# Side-chain swaps in a nanobody against a Leptospiraceae lipoprotein

A loop tryptophan, preceded by two acidic residues, is the most distinctive feature of this site on the membrane lipoprotein lipid attachment site-containing protein of a Leptospiraceae bacterium. The site also spans neighboring strands and a short turn.

Target sequence: MKKILIALVALTLFAACGQSKKVTVVNNSGVDFTAIYASLPTSDEWGTARSGAVANNASEEISLYDFVEGQCSWDIGGETADGNYYSQREVNICEETTVTLVPGDLD

Starting nanobody: QVQLVESGGGLVRTGGSLRLSCAASGSNLSRVHRKWYRQAPGLQREWIATINFLGIAYYASSVEGRFTGSRENEETVYLYLNNLEPEDTAVYYCEVYYPKSGARYWGQGTQVTVSS

This is the structural model for those sequences.
Amino acid sequence: MKKILIALVALTLFAACGQSKKVTVVNNSGVDFTAIYASLPTSDEWGTARSGAVANNASEEISLYDFVEGQCSWDIGGETADGNYYSQREVNICEETTVTLVPGDLD
Amino acid sequence: QVQLVESGGGLVRTGGSLRLSCAASGSNLSRVHRKWYRQAPGLQREWIATINFLGIAYYASSVEGRFTGSRENEETVYLYLNNLEPEDTAVYYCEVYYPKSGARYWGQGTQVTVSS
Repeated sequence: MKKILIALVALTLFAACGQSKKVTVVNNSGVDFTAIYASLPTSDEWGTARSGAVANNASEEISLYDFVEGQCSWDIGGETADGNYYSQREVNICEETTVTLVPGDLD
Repeated sequence: QVQLVESGGGLVRTGGSLRLSCAASGSNLSRVHRKWYRQAPGLQREWIATINFLGIAYYASSVEGRFTGSRENEETVYLYLNNLEPEDTAVYYCEVYYPKSGARYWGQGTQVTVSS
């Protein structure tokens, strides 16, 4: 466990583990994704992958460990093998816990 | 903002090889994907390879095993075309793609002609 690696590190006042925002990303784009990404709209980069591969018509729940309460607007993306992205921008993930990417979401 | 020049095309016989080059100039090329496309007359432009900013390459099935992409540095990538066939005849384009903003830049292409 991860979880408590022995607590050794405690509890941690802060390291509060596990407080993350969960979002389910559904891939209805028509193509397989090699990874799912999520980042703030103000970021110039997608950052590190939040998932492994997600086949067309499958879904994956991602956990945003970097979520800050009140920061609800996020960009959500799926990368394809040719290096393109399907995305929805400025999604309010405090209100929408499922984001479905469709063919029209190709960047 | 970003300018690209493809080069290295030419006339080659079936079974031959070519190395295409794509030199990009502009600001902040360290975190872009470099992609290769080709377009034969009368056909739609076809994606053939992507070299991501970590240097990892992915290929369309039509060229996998015959074409190899590599990134020499932030500005220059190569595409090695091996075992060429007449159906590979096309103008080859390189693209710089900024994944988060979605911005795309490409040049005027380089002609590859494969004769029997």

All structures and binding outcomes here come from prediction and scoring, not from laboratory measurement. Numbering is sequential along each chain rather than by an antibody scheme. Each step modifies the parent, the best design so far, and is compared with it. Swapped residues belong to the nanobody, and their contact partners to the target.

## The Tyr85 strand and the Asp82 turn

Step 1 swaps His33 to Ser in CDR1 and Pro99 to Asp in CDR3. His33 grazes Glu79, Gly83 and Tyr85, while Pro99 rests on Tyr85 and hydrogen-bonds through its backbone to Trp46. The variant ranks lower. No reliable binding pose emerges; an added carboxylate may suit this acidic site poorly, but either swap could be responsible.

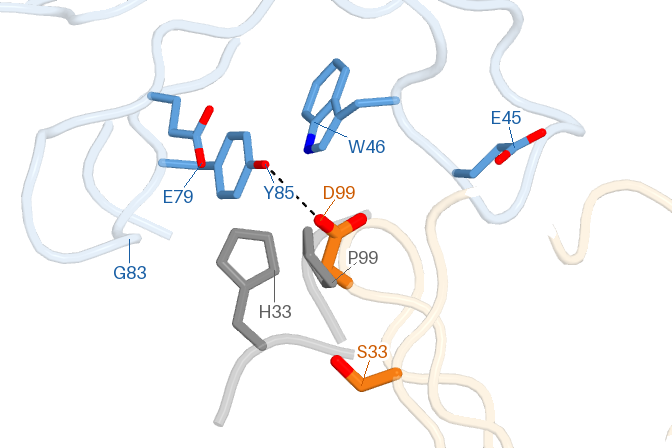
His33 to Ser and Pro99 to Asp near target Trp46, Glu79 and Tyr85, with old side chains gray, new ones orange and target residues blue. Dashes in these pictures mark polar contacts in a single prediction; a bond that most other predictions lack is treated as absent in the text.

Step 2 swaps Thr50 to Asn in CDR2, where the threonine hydrogen-bonds to the Asp82 backbone. The change is computed to be highly favorable, and this design becomes the parent. Asn50 bonds to the Ala81 backbone and lies against Asp82. Nanobody His33 gains hydrogen bonds to Glu79 and Tyr85 and packing on Gly83, although Lys35 loses its bond to Asn84. The amide's longer reach probably seats the nanobody better on the turn.

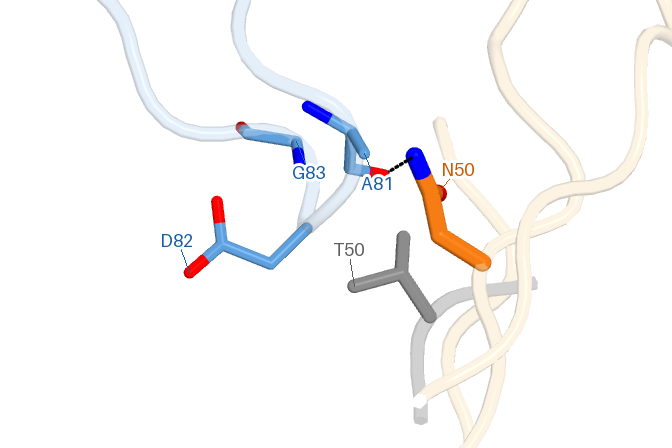
Thr50 to Asn beside target Ala81, Asp82 and Gly83.

Step 3 swaps Tyr97 to Trp and Pro99 to Tyr in CDR3. Both original residues lean on Tyr85, and Pro99 also has its backbone bond to Trp46. By the score, the result is far inferior. The complex cannot be modelled with confidence, perhaps because the larger rings crowd Tyr85 or the loop needs proline's rigidity.

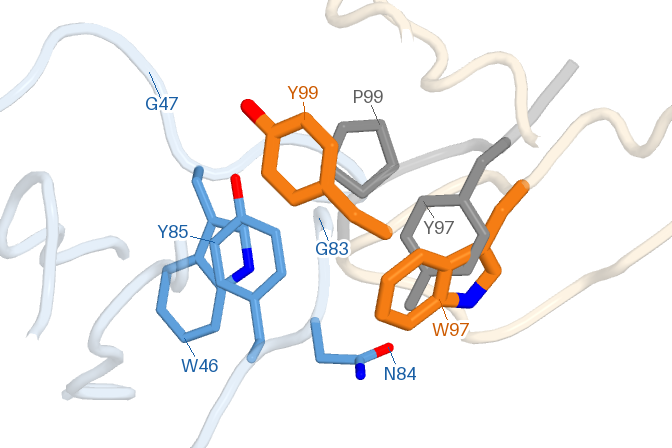
Tyr97 to Trp and Pro99 to Tyr near target Trp46 and Tyr85.

## The Trp46 loop and the CDR2 contacts

Step 4 swaps Lys100 to Asp in CDR3. The lysine forms a salt bridge with Asp75 and hydrogen-bonds to Ser39 and the backbones of Leu40 and Ser43. It also lies along Asp44, Glu45 and Trp46, close to the like charge of Arg89. This design ranks much lower and has no dependable pose. A short, negative side chain is presumably repelled by a pocket lined with carboxylates and backbone oxygens.

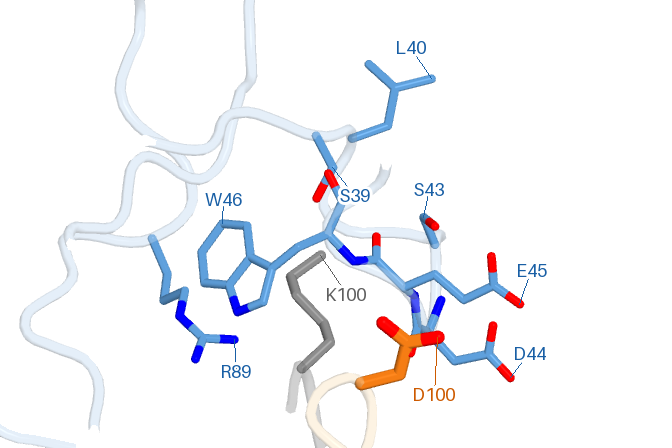
Lys100 to Asp, with the variant laid onto the parent's pose, among target Ser39, Asp44, Glu45 and Trp46.

Step 5 swaps Asn52 to Thr and Phe53 to Leu in CDR2. Asn52 hydrogen-bonds to Glu79, and Phe53 sits against Tyr37. The pair is computed to be strongly unfavorable. Neither replacement keeps a stable contact, and nanobody His33 and Tyr97 lose their hold on Tyr85. Losing the amide, the ring or both seems to loosen the neighboring interface too.

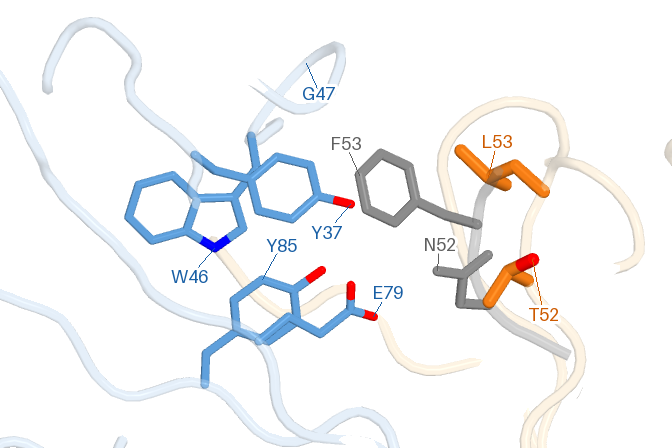
Asn52 to Thr and Phe53 to Leu near target Tyr37, Glu79 and Tyr85.

Step 6 swaps Arg31 to Ala in CDR1, where the arginine rests against Glu45. The rank is essentially unchanged, and the parent stays. Alanine still touches Glu45, suggesting that the long, charged side chain adds little here.

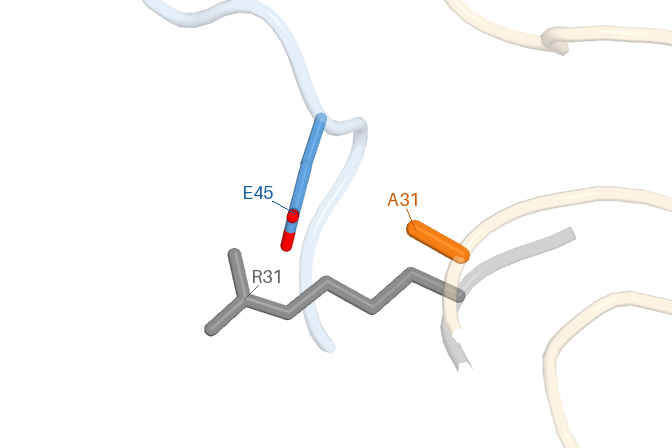
Arg31 to Ala beside target Glu45.

Step 7 swaps Asn50 to Asp, replacing the amide that bonds to the Ala81 backbone and touches Asp82. The variant is markedly inferior by the score. Asp50 finds no lasting partner and the pose shifts. Nanobody His33 loses Glu79, Gly83 and Tyr85, while Asn28 reaches Glu45 and Arg31 reaches Tyr37 and Glu79. Aspartate resembles asparagine in shape, so the likely causes are the missing hydrogen-bond donor and repulsion from Asp82.

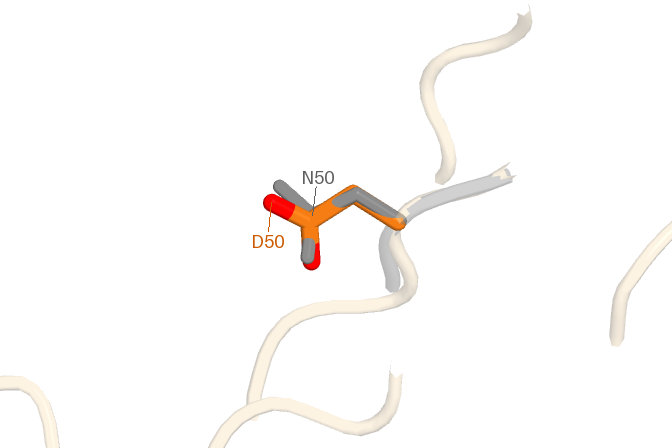
Asn50 to Asp, with the old binder laid onto the new pose and no target residue close enough to draw.

## The Asp75 pocket and the Gly83 backbone

Step 8 swaps Phe53 to His and Lys100 to Arg. The phenylalanine contacts Tyr37, and the lysine fills the pocket at Asp75. The design ranks about level with the parent, which is retained. His53 stays on Tyr37 and adds hydrogen bonds to Tyr85 and the Gly47 backbone. Arg100 preserves the salt bridge and the pocket's hydrogen bonds, but nanobody Pro99 loses its bond to Trp46. Gains and losses may be cancelling.

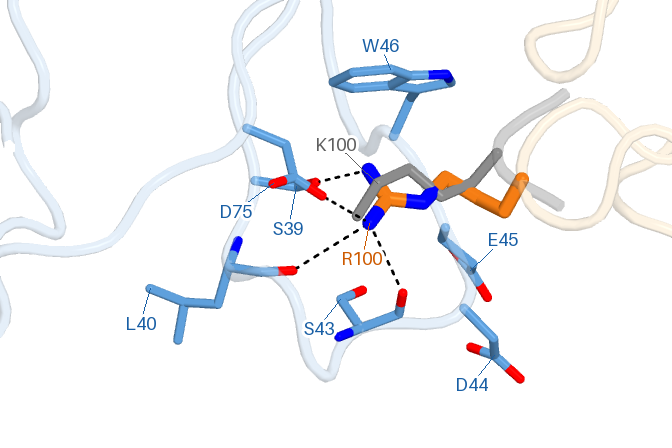
Lys100 to Arg among target Ser39, Ser43, Trp46 and Asp75.

Step 9 swaps Lys100 to Trp, again replacing the partner of Asp75, Ser39 and the loop backbone. The effect is computed to be very unfavorable. No trustworthy pose results, probably because a bulky, neutral indole cannot reproduce the ammonium group's polar network.

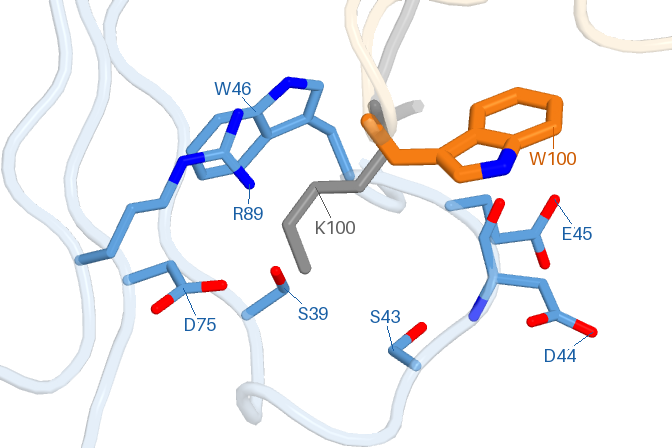
Lys100 to Trp near target Ser39, Trp46, Asp75 and Arg89.

Step 10 swaps Lys35 to Ile in CDR1 and Leu54 to Ile in CDR2. Lys35 hydrogen-bonds to the backbones of Asp82 and Gly83, and Leu54 lies on Tyr37. The variant ranks far below the parent. Ile35 only brushes the turn, and Ile54 has no persistent contact. The nanobody's Asn52 bond to Glu79 and Pro99 bond to Trp46 also disappear. An isoleucine side chain cannot donate hydrogen bonds, a plausible cost at position 35, though the altered branching at 54 may also matter.

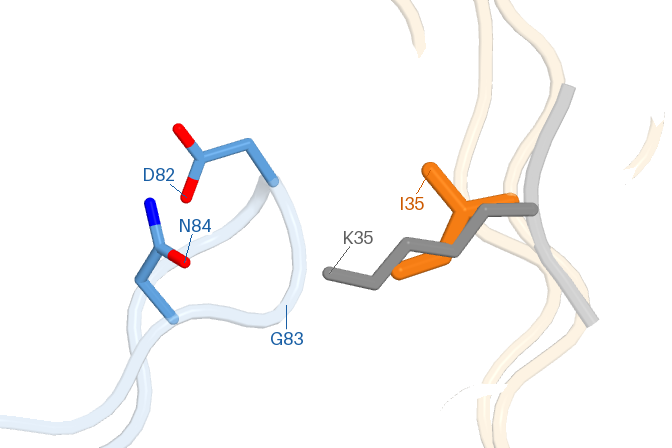
Lys35 to Ile beside target Asp82, Gly83 and Asn84.

Step 11 swaps Lys100 to Arg alone, in the pocket formed by Asp75, Ser39 and the Trp46 loop. By the score it is greatly inferior. Arginine keeps the salt bridge but lacks the bond to Ser39. Elsewhere, nanobody His33 loses its bond to Tyr85, and Lys35 trades Gly83 for Asn84. Positive charge alone appears insufficient, as the broader guanidinium may disturb the fit. Comparison with step 8 suggests that His53 offsets this penalty.

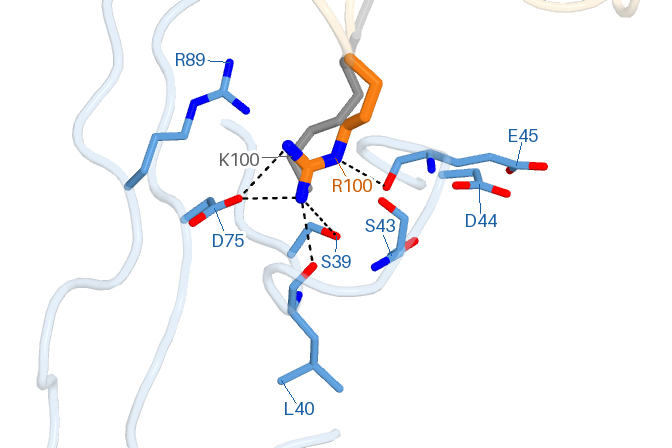
Lys100 to Arg near target Ser39, Leu40, Ser43 and Asp75.

## The Glu45 edge and the contacts around Tyr85

Step 12 swaps Arg31 to Asn and, in CDR2, Ala57 to Thr. Arg31 touches Glu45, whereas Ala57 has no regular partner. The design ranks higher and becomes the parent. Asn31 adds a hydrogen bond to Glu45, and Thr57 remains without a stable contact. The new bond may help, but an indirect effect of the threonine cannot be excluded.

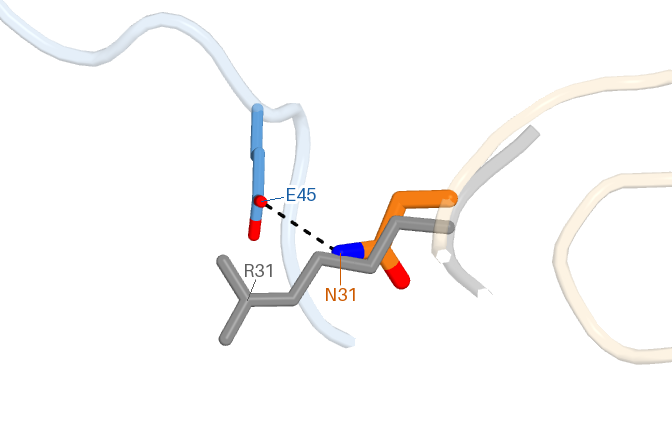
Arg31 to Asn beside target Glu45.

Step 13 swaps Asn31 to Arg and Lys100 to Ala. The asparagine bonds to Glu45, and the lysine pairs with Asp75. This combination is computed to be severely unfavorable, and its pose is uncertain. Earlier parents tolerate Arg31, so the emptied pocket is the likelier cause.

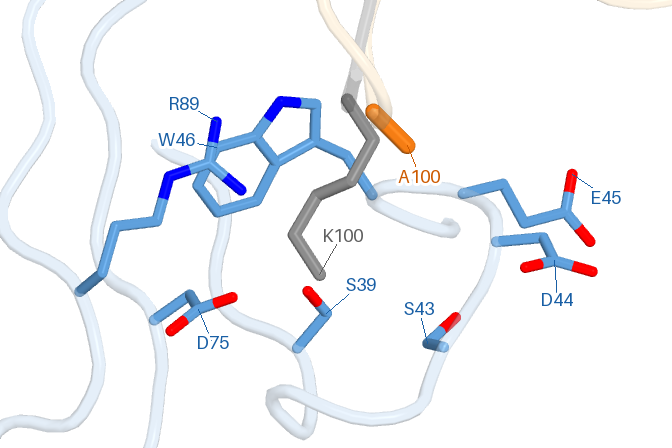
Lys100 to Ala near target Ser39, Trp46 and Asp75.

Step 14 swaps Asn31 to Lys and His33 to Asn. Asn31 bonds to Glu45, while His33 lies against Gly83 and Tyr85 and bonds to the latter. The result is superior by the score and is carried forward. Lys31 hardly reaches Glu45, but Asn33 bonds to both Tyr85 and the Gly83 backbone, and nanobody Lys35 regains Asn84. A better polar fit at the turn could explain the gain, although neither swap is tested alone.

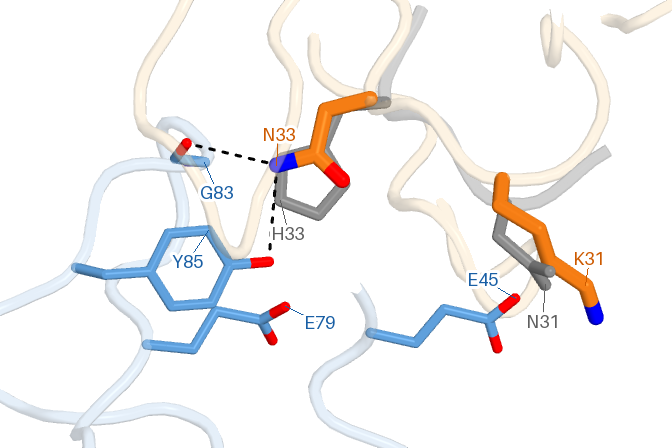
Asn31 to Lys and His33 to Asn near target Glu45, Gly83 and Tyr85.

Step 15 swaps Lys31 to Arg and Asn52 to Ser. Lys31 skims Glu45, and Asn52 bonds to Glu79. The variant ranks much lower. Arg31 forms a salt bridge with Glu45, but Ser52 holds no partner. Nanobody Asn33 loses both its hydrogen bonds, and Lys35 loses its bond to Gly83. Serine, like threonine in step 5, may be too short to reach Glu79.

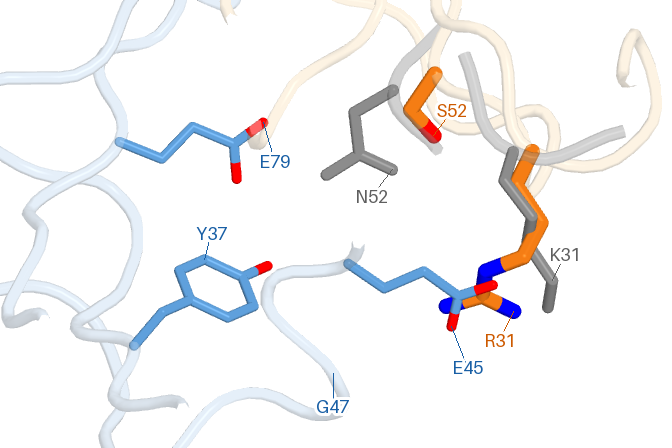
Lys31 to Arg and Asn52 to Ser near target Tyr37, Glu45 and Glu79.

Step 16 swaps Tyr97 to Gln and Pro99 to Arg, replacing two residues that rest on Tyr85 and, for Pro99, bond to Trp46. The pair is computed to be highly unfavorable. Gln97 bonds to the Gly83 backbone, and Arg99 pairs with Glu79, bonds to Tyr85 and contacts Tyr37 and Trp46. However, nanobody Asn33 loses Gly83 and Tyr85, and Lys35 loses its bond to Gly83. The new side chains seem to compete for partners that CDR1 already serves.

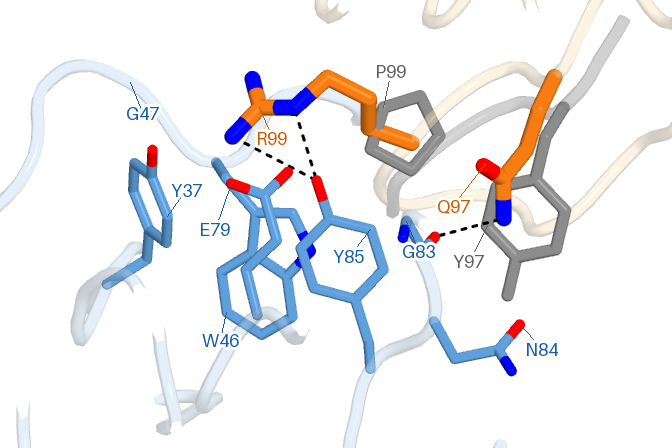
Tyr97 to Gln and Pro99 to Arg among target Tyr37, Trp46, Glu79, Gly83 and Tyr85.

## The assembled interface

The best design, from step 14, carries Arg31 to Lys, His33 to Asn, Thr50 to Asn and Ala57 to Thr. It ranks far higher than the start, and its interface is predicted with confidence.

Final nanobody: QVQLVESGGGLVRTGGSLRLSCAASGSNLSKVNRKWYRQAPGLQREWIANINFLGITYYASSVEGRFTGSRENEETVYLYLNNLEPEDTAVYYCEVYYPKSGARYWGQGTQVTVSS

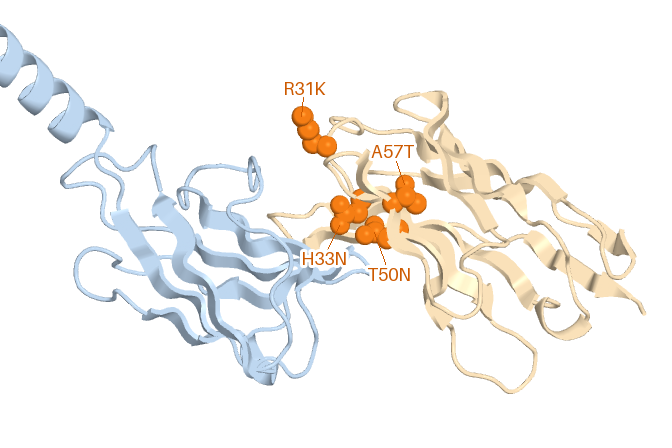
The final complex, with the target pale blue, the nanobody pale orange and side chains that differ from the start as orange spheres.

The predictions favor lysine at nanobody position 100, where a slender cation can reach target Asp75, Ser39 and the loop backbone together. They also favor hydrogen-bond donors along the target's Glu79 to Tyr85 segment: Asn33, Lys35, Asn52 and especially Asn50, the only swap shown to help on its own. Around these, nanobody Tyr97 and Pro99 cover target Tyr85, while Phe53 and Leu54 cover Tyr37; histidine is a plausible alternative at 53. Position 31 is comparatively permissive.

The predictions disfavor acidic residues at 50 or 100, shorter side chains at 52, and larger or uncharged substitutes for Lys100. Every tested replacement involving Tyr97 or Pro99 also ranks lower, though always within a pair of swaps. A new salt bridge is not expected to help when it comes at the cost of the hydrogen bonds to target Gly83 and Tyr85.